Changes at the interface of a nanobody with a MerR-type domain

The target was an HTH merR-type domain-containing protein from Desulfobacterales: MNIQDYSIGDTAKFSGASMKQIRNWEAKGYIPTADRVVSGDRSYRRFNLKQLELITSIKNLLDEGYTLPAAAEKAASEMR

The starting nanobody, numbered sequentially along its chain, was: QVQLQESGGGSVQPGGSLTLSCAASGYILRILFMGWFRQAPGKENEGVAAIYIDDGSITYADSVKGRFTISRDNAKDTVYLRMNSLKPEDTAIYYCASIVILSRNGNNRFYWGQGTQVTVSS

Backbone model:
Amino acid sequence: MNIQDYSIGDTAKFSGASMKQIRNWEAKGYIPTADRVVSGDRSYRRFNLKQLELITSIKNLLDEGYTLPAAAEKAASEMR
Amino acid sequence: QVQLQESGGGSVQPGGSLTLSCAASGYILRILFMGWFRQAPGKENEGVAAIYIDDGSITYADSVKGRFTISRDNAKDTVYLRMNSLKPEDTAIYYCASIVILSRNGNNRFYWGQGTQVTVSS
Repeated sequence: MNIQDYSIGDTAKFSGASMKQIRNWEAKGYIPTADRVVSGDRSYRRFNLKQLELITSIKNLLDEGYTLPAAAEKAASEMR
Repeated sequence: QVQLQESGGGSVQPGGSLTLSCAASGYILRILFMGWFRQAPGKENEGVAAIYIDDGSITYADSVKGRFTISRDNAKDTVYLRMNSLKPEDTAIYYCASIVILSRNGNNRFYWGQGTQVTVSS
């Protein structure tokens, strides 16, 4: 495992978000599109640490009662 | 309140060694991850080394493999970065980062330390 290279499963584990949430947020543009790596006949998402930190922040804001658009905007504004 | 405190930075000549430490404090149910990141002037933040607590796996950036060693004190929430054969290119602010679980029903939290300067020059 590269220090800046996480699977969607590890990203879910470390952020507390579900894999379905992460895929949905990517599809809606709330998080940057993850890089893809091909292994065999499948394509896998790869996340870096900044993406993990952003996803973790969004998850925490949702748990605090923010709507997804508001959580995504607030989390992004707190990133540097 | 959870805090990460880095120490061990300083100035050394090329080829020298330094050991950084990062101590986590506060109410922590479980640490998932502890790692080191650095930012050199004019460059983006890059990961240096990390230890993943669940499985004990360790990852290094290619630029530091064979020269840097991350280790953990299991009795304390502390990780170390032993840096050998230091080069001018290693000059940066080094940050500790951690992902922790604060409570059984709590959210995972991402914490950064304030950073410690490492300068490698003759």

All structures and binding outcomes described here were predicted by computation, and none was measured.

Mutant 1 carried the nanobody changes Y52->T and F110->G, and its predicted binding was weaker than that of the start, which remained the running best. Y52 in CDR2 had rested against target M1, Y6 and F14, and F110 in CDR3 against target L49, L52 and E53. The mutant could not be placed reliably, but removing both rings probably cost much nonpolar contact.

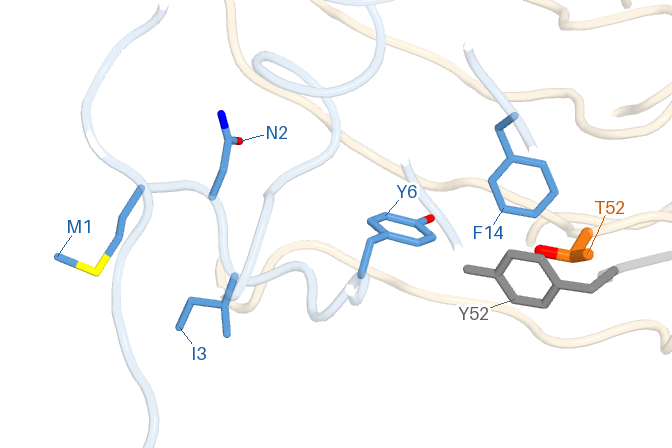
Y52->T beside target M1, Y6 and F14, with the old side chain gray, the new one orange and target residues blue. Each close-up shows one of several predicted models, with close polar atoms joined by dashes; the discussion ignores those that don't recur across predictions.

Mutant 2 combined N108->S with F110->I and was also predicted to bind more weakly. N108 in CDR3 had hydrogen-bonded to the backbone of target K13 and F14. A shorter serine might not reach it, although the new pose was uncertain and either change could have been responsible.

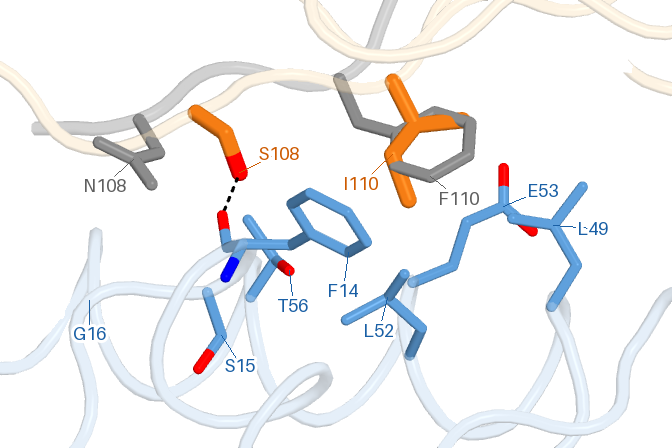
N108->S and F110->I near target F14, S15, L49, L52 and E53.

With A50->L and I99->P, mutant 3 had weaker predicted binding. Nanobody A50 had touched target I3, and I99 in CDR3 had touched target F14. No dependable pose emerged; leucine may have crowded the site, or proline may have distorted the base of CDR3.

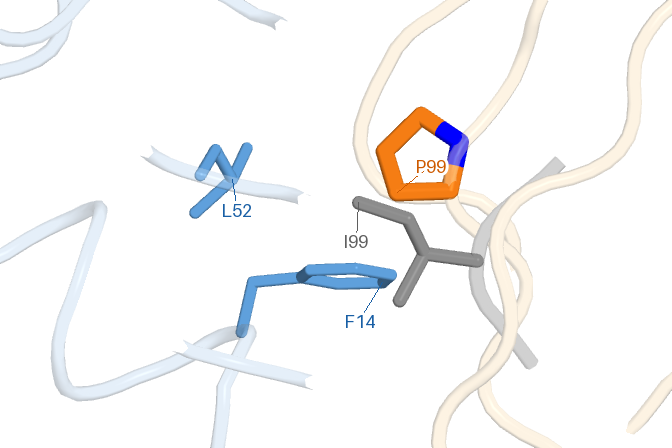
I99->P with target F14 and L52.

N107->K and F110->Y weakened predicted binding in mutant 4. N107 in CDR3 had only grazed target N60 and D63. Tyrosine would bring a polar hydroxyl toward the target leucines, a possible penalty, but the model was too uncertain to show either new side chain's contacts.

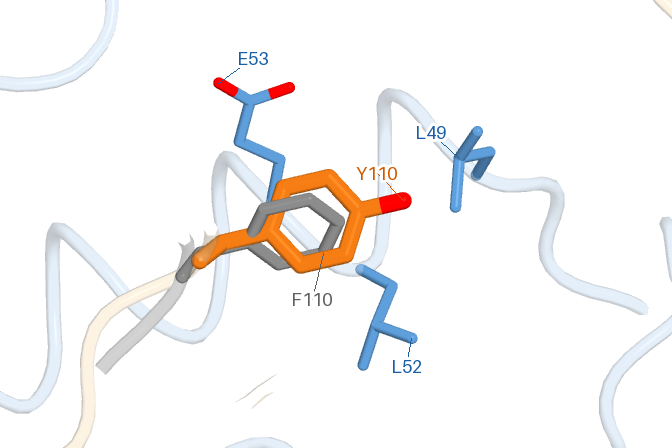
F110->Y beside target L49, L52 and E53.

In mutant 5, N108->H and F110->K gave weaker predicted binding. The pose was unresolved. Histidine may not have reproduced the asparagine's bonds to the target backbone, and lysine would put a charge near nonpolar target L49 and L52.

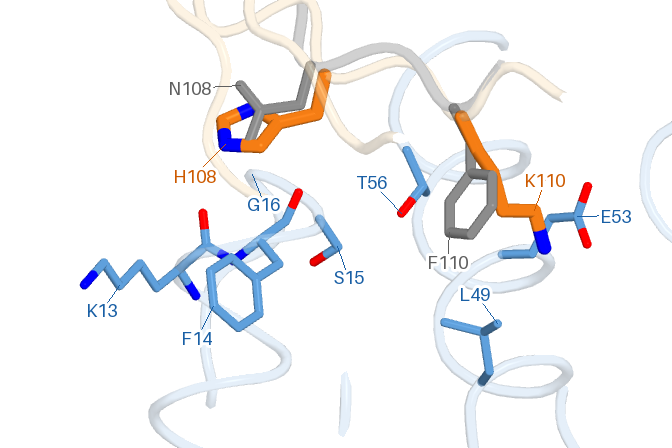
N108->H and F110->K, overlaid on the earlier design's pose, with target K13, F14, L49 and E53.

Mutant 6 paired D54->S with F110->Y, and predicted binding was again weaker. Serine could not keep the salt bridge from CDR2 residue D54 to target K13. With no trustworthy pose, that loss could not be separated from the effect of the tyrosine shared with mutant 4.

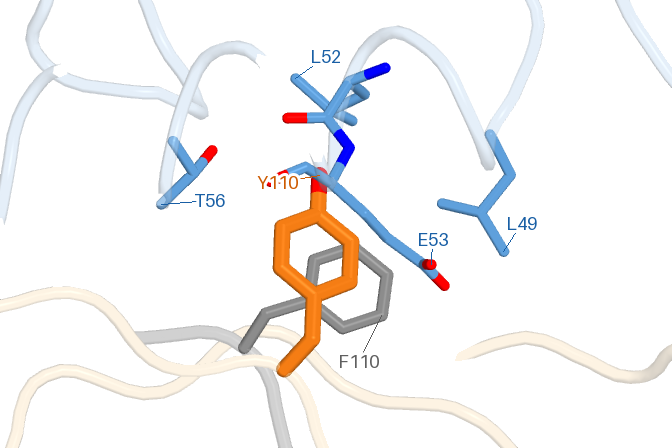
F110->Y among target L49, L52, E53 and T56.

Y52->F and I99->Q left mutant 7 with weaker predicted binding. The first change kept the ring but removed its hydroxyl, while the second put a polar amide where isoleucine had met target F14. The amide may have suited that aromatic surface poorly, though the new contacts could not be established.

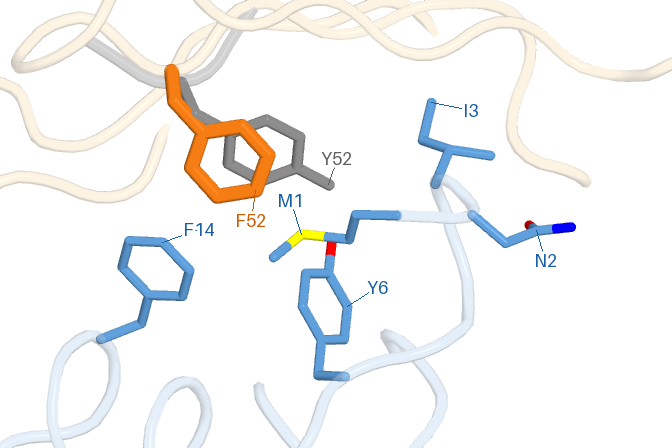
Y52->F, superimposed on the earlier design's pose, near target M1, Y6 and F14.

Mutant 8 carried I99->R alone and was predicted to bind more weakly. Although it yielded no reliable pose, the single change suggested that a long, charged side chain was a poor replacement for a compact hydrophobic one against target F14.

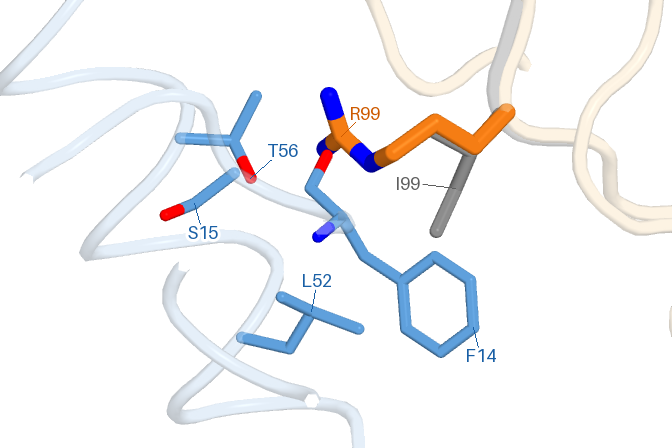
I99->R, laid onto the earlier design's pose, with target F14, S15, L52 and T56.

For mutant 9, Y52->R left predicted binding about the same. Arginine still lay against target F14 and traded contacts with target M1 and Y6 for a salt bridge to D10, while approaching the like charge of target K13. Nanobody F33 gained packing on target Y6, and nanobody R109 lost its packing on target N60. The gains and losses apparently balanced, and the change was not kept.

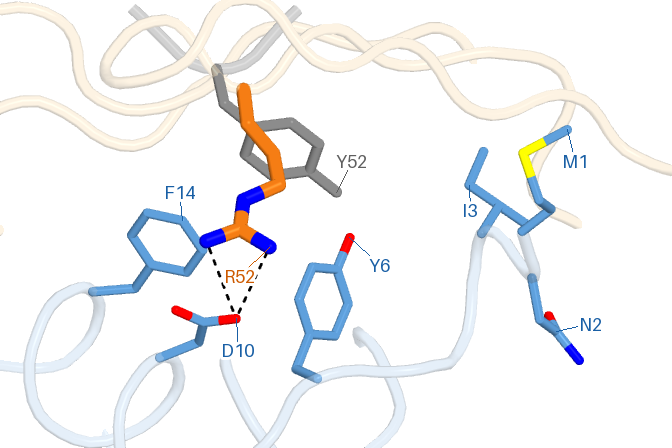
Y52->R with target M1, Y6, D10 and F14.

Mutant 10, with R109->K and F110->V, had weaker predicted binding than the start, still the running best. R109 in CDR3 had lain against target N60 and hydrogen-bonded to it. Lysine offers fewer hydrogen-bonding options and valine less surface, but the pose was uncertain and neither change could be singled out.

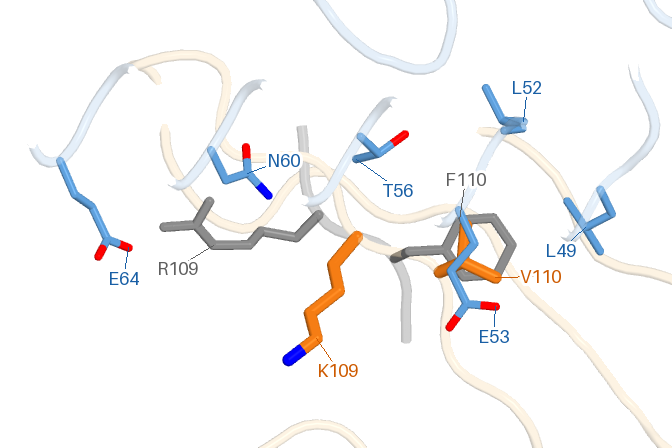
R109->K and F110->V near target L49, L52, E53 and N60.

Mutant 11 carried F33->M and D55->E; its predicted binding was far stronger, and it became the running best. D55 in CDR2 had made no lasting contact, whereas E55 reached target M1 and formed a salt bridge with target K13, despite the nearby negative charge of target D10. In CDR1, F33 had brushed target Y6, while M33 had no consistent partner. Nanobody N108 stopped packing against target F14. Glutamate's extra reach was a plausible source of the gain, although the changes were not tested apart.

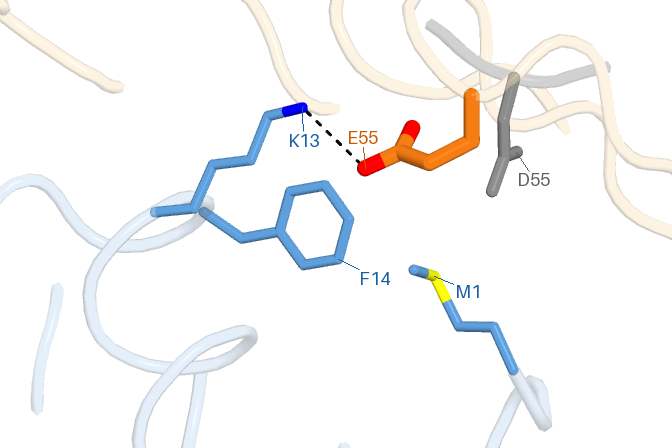
D55->E beside target M1, K13 and F14.

Adding S57->L and F110->V in mutant 12 strengthened predicted binding, and both were carried forward. L57 in CDR2 lightly touched target M1, where serine had made no steady contact. V110 kept target L49 and E53 but gave up target L52 and T56. Meanwhile, nanobody M33 and I99 came against target L49, suggesting that the smaller valine let its neighbors close in. Framework N45 gained a hydrogen bond to target Q4. Nanobody D54 lost its salt bridge and packing with target K13, and nanobody E55 was no longer close to target D10.

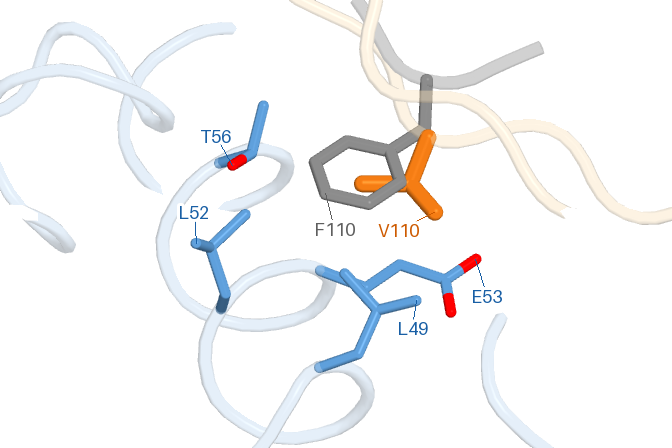
F110->V with target L49, L52, E53 and T56.

T59->I made no appreciable difference to predicted binding in mutant 13 and was not retained. This CDR2 position extended its contact from target I3 to M1 and N2 as well, and hydrogen bonds appeared from the nanobody N45 backbone to target Q4 and from nanobody Y52 to the target N2 backbone. The contacts did not explain why no benefit followed.

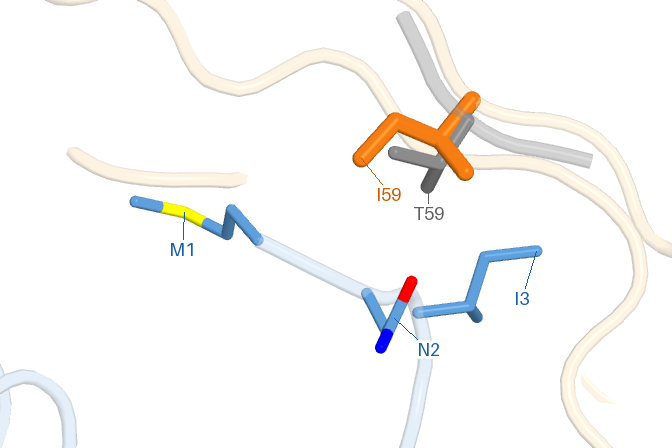
T59->I beside target M1, N2 and I3.

Mutant 14 introduced N108->P and V110->P, and predicted binding was far weaker. Nanobody N108 had hydrogen-bonded to the target F14 backbone and, through its own backbone, to target N60, while V110 had covered target L49 and E53. No credible pose was found. Proline lacks a backbone amide hydrogen and restricts the chain, so the pair may have disrupted both the bonding and the shape of CDR3.

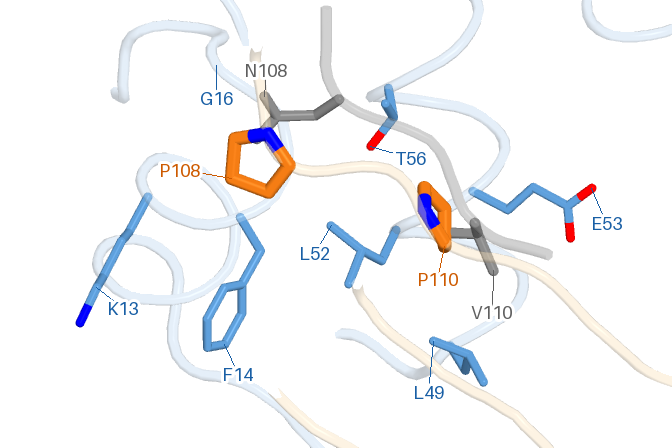
N108->P and V110->P near target K13, F14, L49 and E53.

With Y52->F and L57->I, mutant 15 was predicted to bind more weakly. Nanobody F52 still lay against target M1, Y6 and F14, and added N2, but could not hydrogen-bond to Y6. I57 lost the light touch on target M1. In the framework, N45 lost its bond to target Q4 and W112 its contact with target K50. The hydroxyl may have mattered, as the tolerated arginine of mutant 9 also supplied a polar contact, but its effect was not isolated.

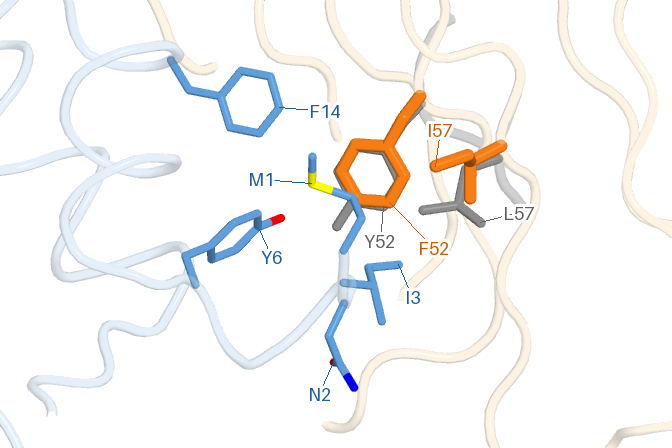
Y52->F and L57->I with target M1, N2, Y6 and F14.

A97->S and G106->S made predicted binding far weaker in mutant 16. Both lay in CDR3: position 97 skimmed target L49 before and after, and position 106 lost a marginal contact with target N60. Nanobody N108 also came away from target S15. These small shifts hardly accounted for so large an effect; the loop may have needed a backbone conformation favored by glycine.

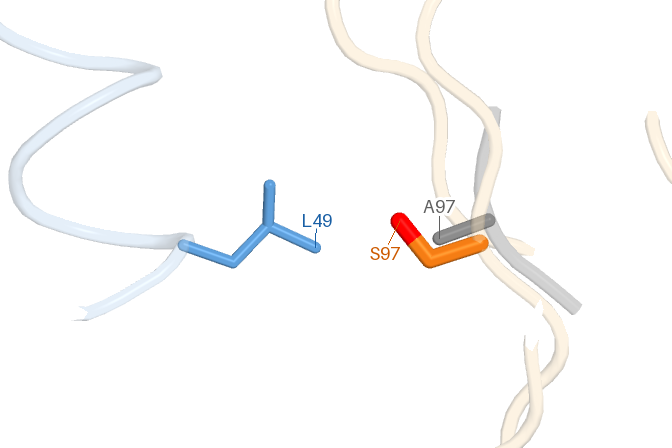
A97->S next to target L49.

Mutant 17 combined G56->N with the reversion V110->F and showed weaker predicted binding. Position 56 in CDR2 had no steady target contact in either form. F110 regained target L52 and T56, and nanobody N108 bonded to the target K13 backbone, but nanobody M33 and I99 lost target L49, and I99 also lost target L52. This fitted the idea that the ring kept its neighbors from the target, although losing the glycine could also have contributed.

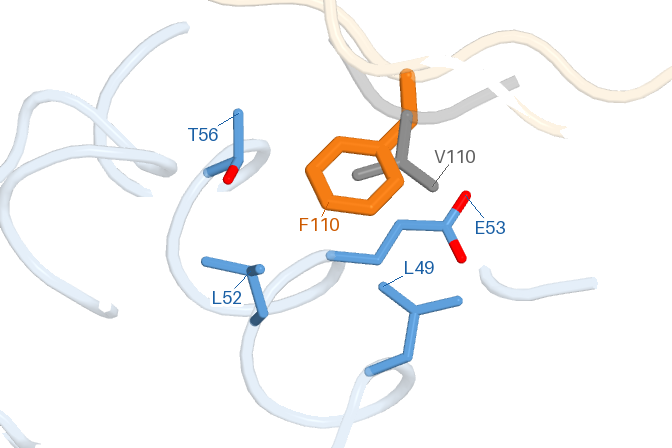
V110->F among target L49, L52, E53 and T56.

In mutant 18, N107->R gave stronger predicted binding and was kept. The asparagine had only grazed target N60, whereas arginine lay along target N60 and D63 and formed a salt bridge with D63. Nanobody N108 also recovered its packing on target F14. A long, positive side chain appeared to suit this acidic stretch of helix.

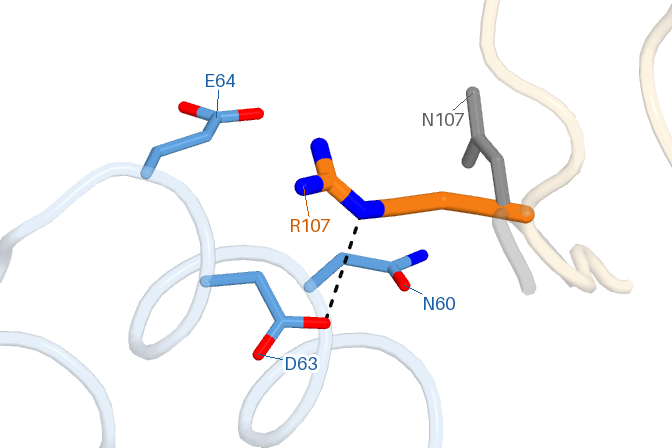
N107->R beside target N60, D63 and E64.

Mutant 18 was the best design overall, with far stronger predicted binding than the start and a confidently modelled interface. It carried F33->M, D55->E, S57->L, N107->R and F110->V: QVQLQESGGGSVQPGGSLTLSCAASGYILRILMMGWFRQAPGKENEGVAAIYIDEGLITYADSVKGRFTISRDNAKDTVYLRMNSLKPEDTAIYYCASIVILSRNGRNRVYWGQGTQVTVSS

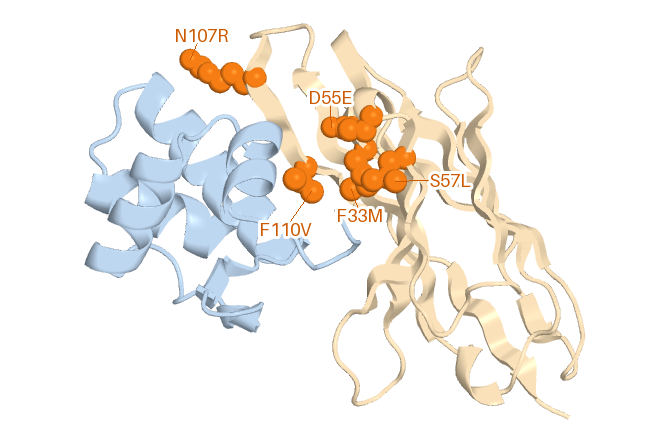
The whole final complex, with the target pale blue, the nanobody pale orange and side chains that differ from the start as orange spheres.

Overall, the predictions favored hydrophobic cover over target I3, F14, L49 and L52, supplied by nanobody L32, M33, F37, A50, T59, I99, V110 and W112. Position 99 favored isoleucine over arginine. Valine suited position 110 in the presence of M33, E55 and L57, but had not helped alongside K109 in the starting design. Position 52 accepted tyrosine or arginine, each combining contact on target F14 with a polar bond. Around this core, the favored design had long, complementary charges, E55 for target K13 and R107 for target D63, together with hydrogen bonds from nanobody N108, N45 and W112 to target F14, Q4 and E53, respectively. The predictions argued against arginine at 99 and, from paired changes only, against prolines in CDR3, replacement of N108, phenylalanine at 52, serines at 97 and 106, and glycine, lysine or tyrosine at 110.